# A nanobody against the molybdopterin synthase sulfur carrier subunit

The very last residue of our target is a glycine, at the tip of a short tail. In this protein, the molybdopterin synthase sulfur carrier subunit from Pseudomonadota, that glycine carries the sulfur used to build the molybdenum cofactor.

Target sequence: MSIKVRYFASLKEIVGRSEEELDGQNALTVSEIWQKVNAGKPLPDNVLAAVNMDYVEFDHSVKDGDEVAFFPPVTGG

Starting nanobody: QVQLAESGGGLVQPGGSLRLSCSASGGIDSIDIMGWYRQAPGKQRELVASILDYAMGLTNYADSVKGRFTISRDNVEKRVYLEMNNLKPEDTAVYYCNADTDYGQYWGQGTQVTVSS

The predicted pose of the binder on its target:
Amino acid sequence: MSIKVRYFASLKEIVGRSEEELDGQNALTVSEIWQKVNAGKPLPDNVLAAVNMDYVEFDHSVKDGDEVAFFPPVTGG
Amino acid sequence: QVQLAESGGGLVQPGGSLRLSCSASGGIDSIDIMGWYRQAPGKQRELVASILDYAMGLTNYADSVKGRFTISRDNVEKRVYLEMNNLKPEDTAVYYCNADTDYGQYWGQGTQVTVSS
């Protein structure tokens, strides 16, 4: 199985793609997933994450078969 | 180009209710995130609530409004609503509709909400 990664709204433009998959990996956190799929580029400030359709913290563990979604930062201006 | 039009603001007494509405128009077929922000005089604009076109509408609320405000959206009509109940004087602000799209963020003109005796 794989881990599906999705990007939403203006974050798609920032990362240059809307989705991707990671092959059969275990024991990665959301933060480690970001680093792995974005060539170690730093996470933009205040990006939100969800795993399997619920908001999570970036230290949340991701399992094979999970979907990880990233959303653009909540901006106050 | 996305254009946002807010309605539903006004003057209410403490404990009252208002329902804000925002419609989106323009040449874009989908908007991933819609939401409401507010700005009181002398303060920075802050998130009130947001709703995603994902997971049947995953929502996010400011702590100060949880349990009192409810955001919803109609993806077919490209509208977002904010039901505000048990309003307090500290909710007084200009409320702005926001759309976060593949092409960036778009904002409405704002609608005034005033909670006062």

Residues are numbered sequentially along each chain, without an antibody numbering scheme. All structures and effects on binding here are computed by modelling the interface, and none is measured.

At the start, the nanobody's CDR2 loop covers a largely hydrophobic patch formed by target F8, M53, Y55, A69 and F71. CDR1 and CDR3 meet the target's stretch from F8 to K12, and the binder also touches P72, V74 and T75 on the way into the tail. A script chooses the edits, and each variant is built on the working design, the best one so far.

## The three loops across the site

We begin with I33→Q + T59→Y + Q105→Y. Binder I33 rests against target A9, F71 and P72, T59 grazes target Y55, and Q105 hydrogen-bonds to target T75. Upon these edits, the complex is predicted to form less readily, and the starting design stays. The variant has no reliable placement on the target. A polar glutamine among nonpolar neighbours is a plausible cost, but the three edits cannot be separated.

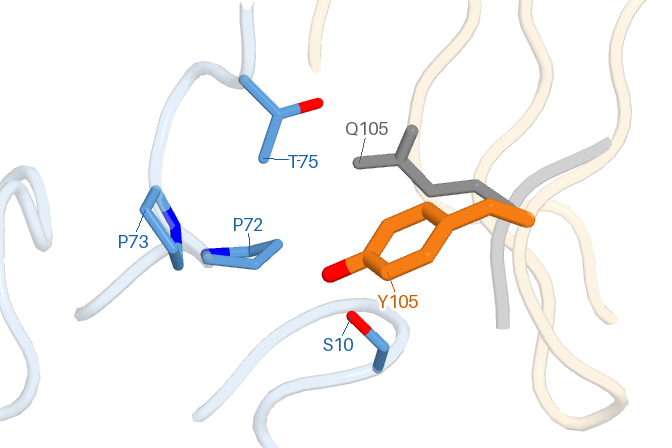
Q105→Y near target S10, P72, P73 and T75, overlaid on the earlier pose, with the old side chain gray, the new one orange and target residues blue. In every panel, a dashed line is a polar contact in that particular model; some don't hold up in repeat predictions, and the text doesn't count them.

Next comes Y54→W + D100→K + Y103→H. Binder Y54 sits among target F8, M53, A69 and F71 and hydrogen-bonds to E67. D100 touches target A9 and hydrogen-bonds to S10, while Y103 has no lasting contact. In the model, this variant looks like a better binder, and it becomes the working design.

W54 keeps F8, M53, A69 and the bond to E67, and trades F71 for A50 and N52. Tryptophan offers a broader ring system while still donating a hydrogen bond, which may suit a greasy pocket with an acidic edge. K100 moves to target V74, and H103 meets target E13. Elsewhere, binder I33 shifts from A9 to V74, Q105 lets go of T75, and framework Y37 hydrogen-bonds to the V74 backbone and touches G76. For now the gain belongs to the trio.

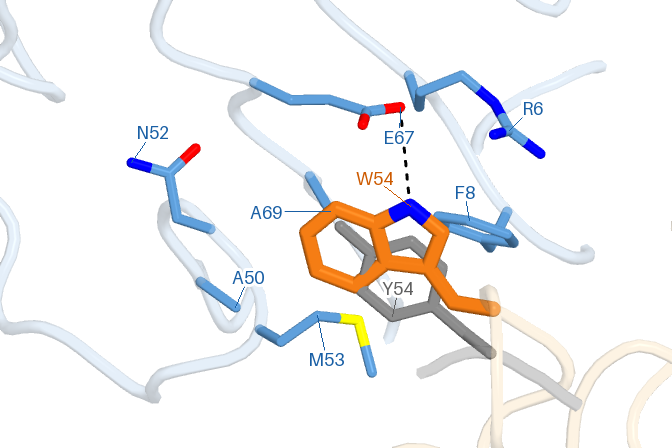
Y54→W among target R6, F8, A50, N52, M53, E67 and A69.

A55→P + K100→E + H103→Y changes binder residues that touch target M53, V74 and E13, respectively. Once these edits are introduced, the nanobody is predicted to become a much weaker binder, so they are dropped. No trustworthy pose emerges. Proline could distort CDR2, and glutamate reverses a charge near the target's tail, but either explanation is a guess.

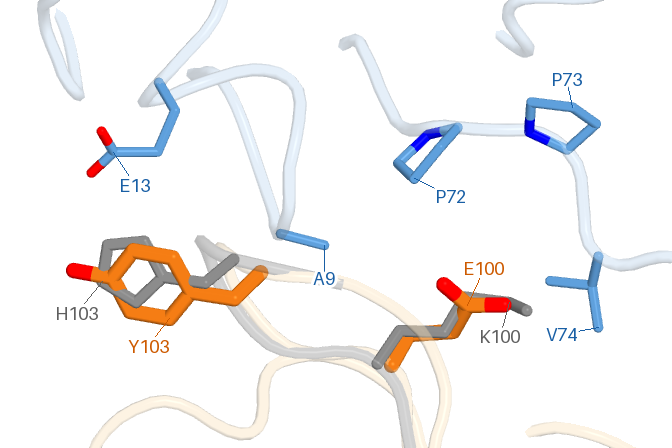
K100→E and H103→Y with target A9, E13, P72, P73 and V74.

In I33→V + G57→Y + T59→V, binder I33 starts out against target P72 and V74, while G57 and T59 only brush target M53 and Y55. Checked in silico, the combination looks like a large downgrade and is set aside. The model cannot place it with confidence. Valine may fall short of the tail, or the loop may need its glycine.

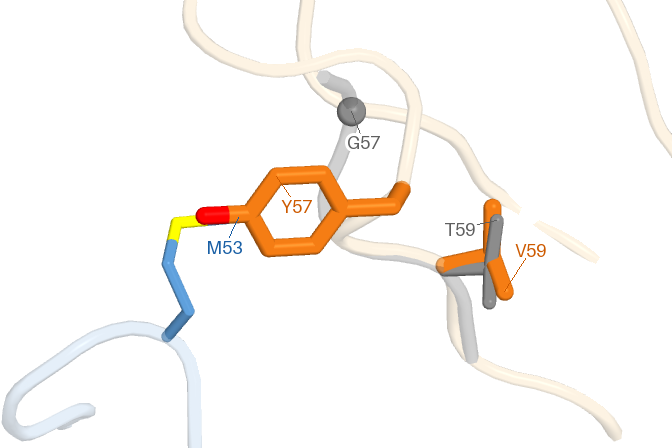
G57→Y and T59→V beside target M53, overlaid on the earlier pose.

## The pocket beside target F8 and the floor under V74

W54→V alters only the binder tryptophan, which contacts target F8, A50, N52, M53 and A69 and bonds to E67. The resulting nanobody is predicted to be a far looser binder than the working design, so W54 stays. There is no dependable pose to inspect. Valine is hydrophobic, but it probably leaves much of the pocket empty, and its side chain cannot donate a hydrogen bond.

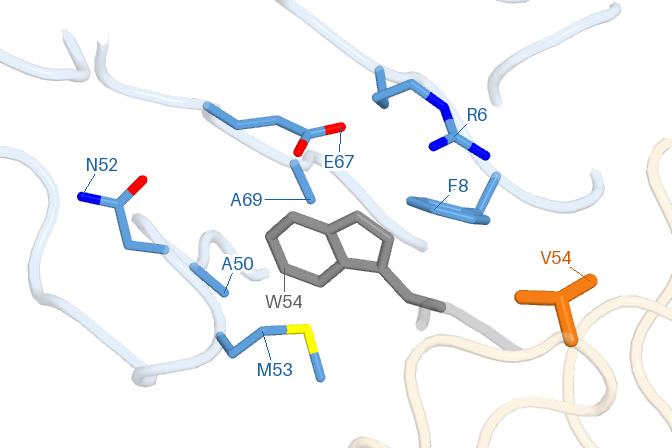
W54→V with target R6, F8, A50, N52, M53, E67 and A69, overlaid on the earlier pose.

W54→Y puts the original tyrosine into that same pocket while keeping K100 and H103. The prediction flags it as probably much looser than the working design, with no well-defined pose, and tryptophan is retained. This isolates one of the three earlier edits: in this background, W54 matters. Tyrosine is also aromatic and can also donate a hydrogen bond, so the size and shape of the indole ring are the likely difference.

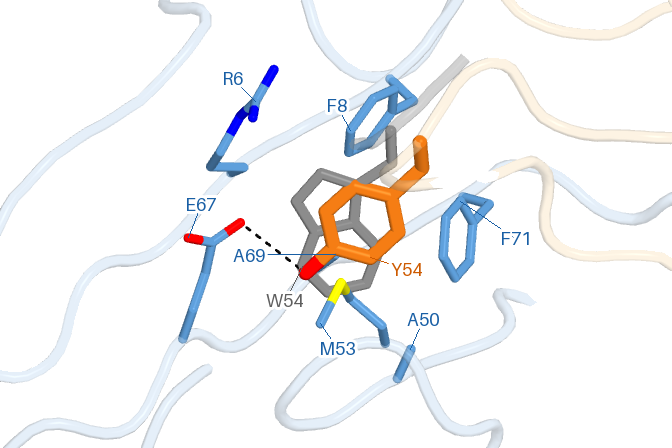
W54→Y among target R6, F8, A50, M53, E67, A69 and F71.

S50→D edits a small binder residue at the base of CDR2 that lies against target V74. Upon this edit, the modelled complex forms far less readily, and serine stays. The binding arrangement becomes uncertain. A likely reason is that a carboxylate pressed against valine must shed water without gaining a polar partner.

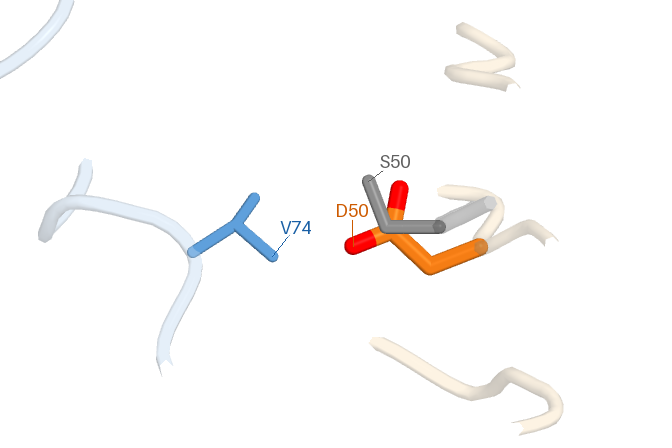
S50→D next to target V74.

## CDR3 at the helix and the tail

Binder D102 touches target K12 and forms a salt bridge with it. The D102→Q variant looks like a better binder in the prediction and becomes the working design. Q102 still lies against K12, but the salt bridge is gone, as is a backbone hydrogen bond between binder T101 and target S10. The contacts alone do not explain the gain. One possibility is that a neutral amide sits more comfortably than an acid near target E13.

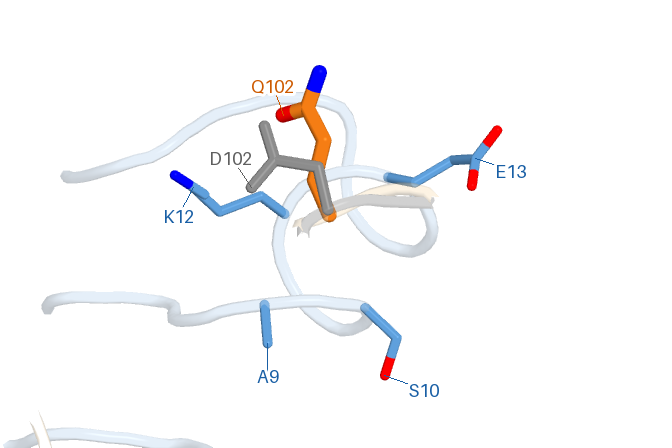
D102→Q with target A9, S10, K12 and E13.

Q105→N shortens a binder side chain that by now has no steady target contact. Once it is introduced, the nanobody is predicted to bind more tightly, and the edit is carried forward. N105 itself only skims target G77, the terminal glycine. Around it, binder Y37 gains contact with G77, K100 leaves V74 to hydrogen-bond with the G77 backbone, and Q102 reaches target E13. The shorter side chain may give the tail room to settle.

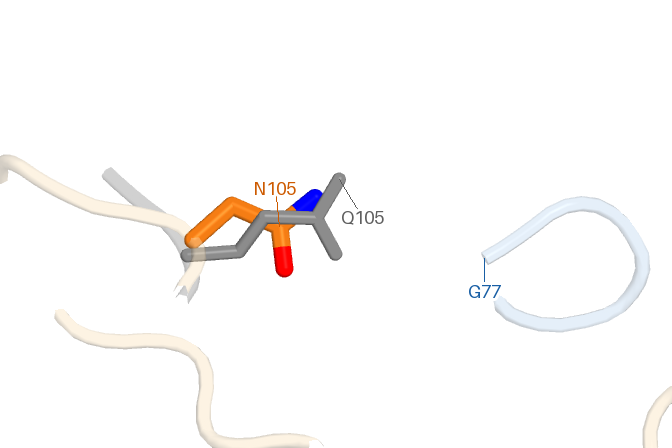
Q105→N beside target G77.

## The CDR2 turn and the tip of the tail

G57→W places the largest side chain where binder glycine just brushes target M53. Checked computationally, it looks like a major downgrade, with no credible pose, so G57 remains. The earlier variant with tyrosine here also fared badly, though it carried other edits. The turn probably needs either glycine's backbone freedom or its lack of bulk.

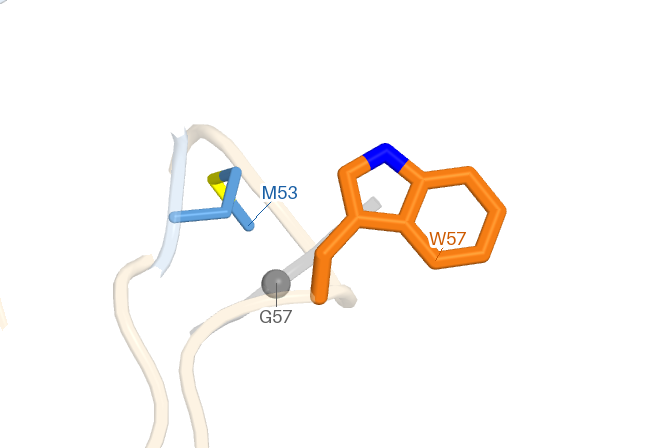
G57→W near target M53, overlaid on the earlier pose.

With N105→V, the binder exchanges the amide that skims target G77 for a nonpolar group of similar size. The result is predicted to be about as tight a binder as the working design, which keeps N105. V105 makes no persistent contact, binder Y37 picks up target G76, and K100 loses its bond to G77. Neither the amide nor that particular hydrogen bond therefore seems essential.

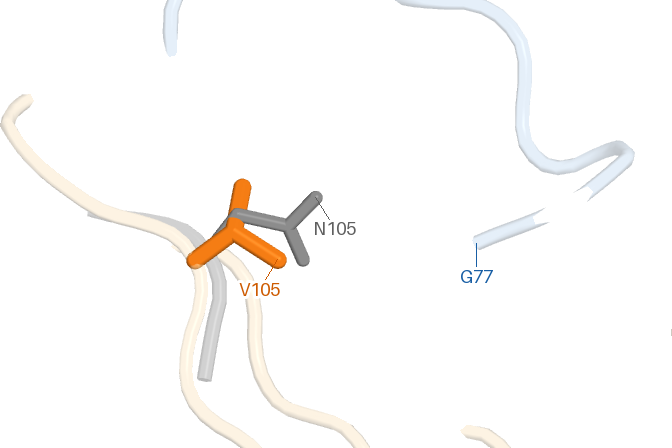
N105→V beside target G77.

## CDR2 and CDR3 around the rim

W54→Y + K100→E + Q102→I changes the binder's pocket tryptophan, the lysine bonded to target G77, and the glutamine lying against target K12 and E13. The model flags it as probably far looser, and the working design is unchanged. No convincing pose is found. W54→Y was already very costly alone, so this says little about the other two edits.

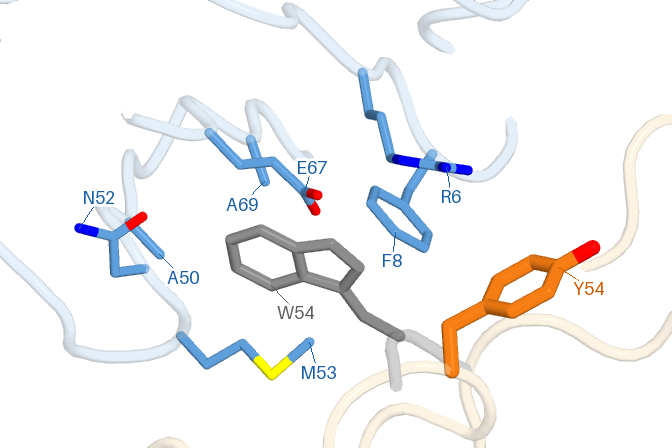
W54→Y with target R6, F8, A50, N52, M53, E67 and A69.

L58→F enlarges a binder residue that rests on target M53 and Y55. Upon this edit, the complex is expected to form less readily, and leucine stays. F58 keeps both partners and adds target A50, D54 and F71, while binder I33 regains target A9. However, binder W54 loses target N52. The ring may crowd the neighbouring pocket, a reminder that touching more residues need not mean a better fit.

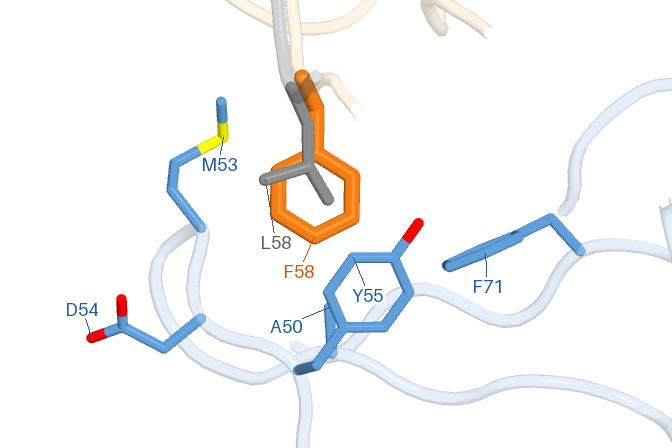
L58→F among target A50, M53, D54, Y55 and F71.

N105→D keeps the shape of the binder residue skimming target G77 but adds a negative charge. This variant looks like a worse binder in the model and is not kept. D105 has no stable contact, and the binder loses the links from L47 to target T75, K100 to G77, and H103 to E13. Since valine also loses the K100 bond without an evident penalty, charge is the likelier culprit. Aspartate may repel the carboxylate that ends the target chain.

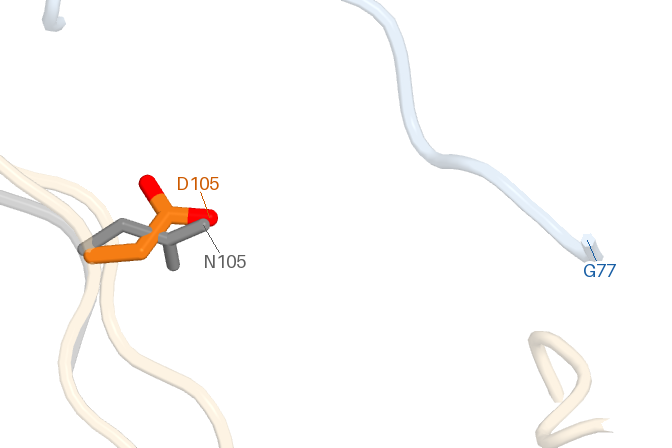
N105→D beside target G77.

W54→L + L58→I + T59→S replaces the binder's pocket tryptophan, the leucine on target M53 and Y55, and the threonine grazing Y55. Once these are introduced, predicted binding becomes much weaker, and the edits are discarded. The model gives no reliable arrangement. Losing the indole could be enough, judging by the single edits at that position, but the other changes may contribute.

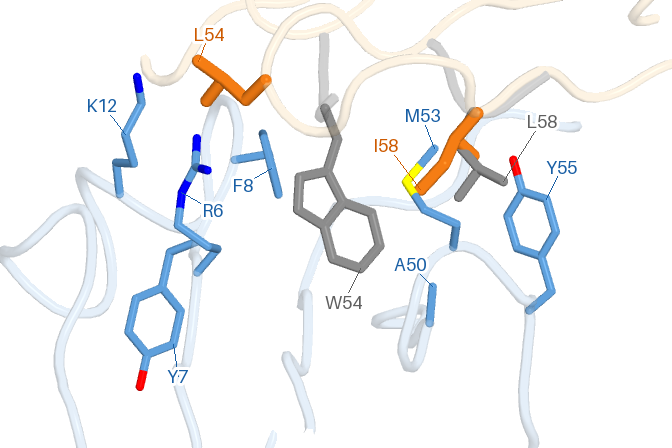
W54→L and L58→I with target R6, Y7, F8, K12, A50, M53 and Y55, overlaid on the earlier pose.

In L52→I + T101→P + H103→R, binder L52 starts against target F8 and F71, T101 lightly touches target A9 and S10, and H103 contacts target E13. Checked in silico, the set looks like a steep downgrade and is left behind. Its pose is too uncertain to read. Arginine might seem a natural partner for E13, but any benefit could be masked by altered branching at position 52 or by proline constraining CDR3.

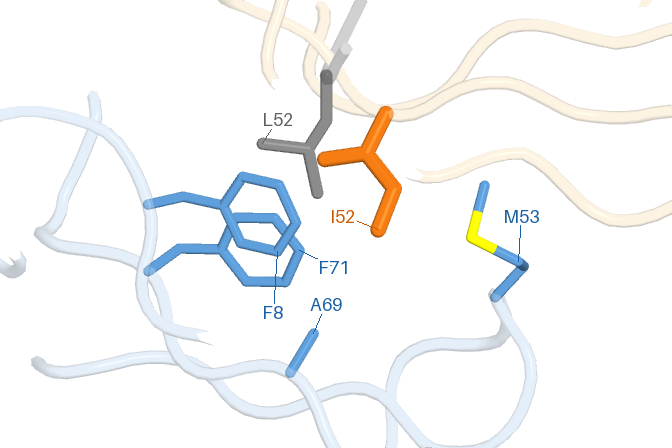
L52→I with target F8, M53, A69 and F71.

## The whole interface

The best design overall carries Y54→W + D100→K + Y103→H + D102→Q + Q105→N. It is predicted to bind far better than the starting nanobody, and its modelled interface is confident.

Final sequence: QVQLAESGGGLVQPGGSLRLSCSASGGIDSIDIMGWYRQAPGKQRELVASILDWAMGLTNYADSVKGRFTISRDNVEKRVYLEMNNLKPEDTAVYYCNAKTQHGNYWGQGTQVTVSS

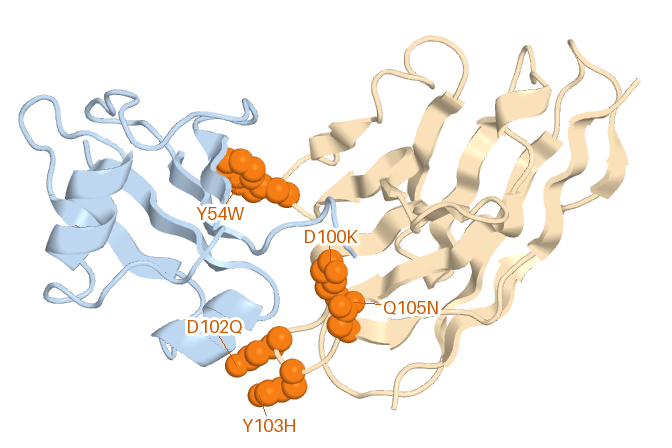
The final complex, with the target pale blue, the binder pale orange and side chains that differ from the start shown as orange spheres.

## What this target wants

The predictions favor tryptophan at binder position 54, filling the pocket lined by target F8, A50, N52, M53 and A69 and hydrogen-bonding to E67. Neither tyrosine nor valine stands in for it. Around it, they favor leucine over phenylalanine at 58 and glycine over a bulky ring at 57. Binder L52, A55 and N60 complete this patch, though none is tested alone.

Along the target's tail, the modelled interface relies on binder I33, Y37, L47 and W107 for hydrophobic contact, with Y37 and K100 bonding to the backbone. The predictions favor a short, uncharged side chain at binder 105, either asparagine or valine. Aspartate is best avoided both there and at binder 50, against target V74.

At the target's K12 and E13, binder D32 keeps a salt bridge to K12, while neutral glutamine is favored over aspartate at 102. H103 touches E13, but its individual worth, like that of K100, remains untested.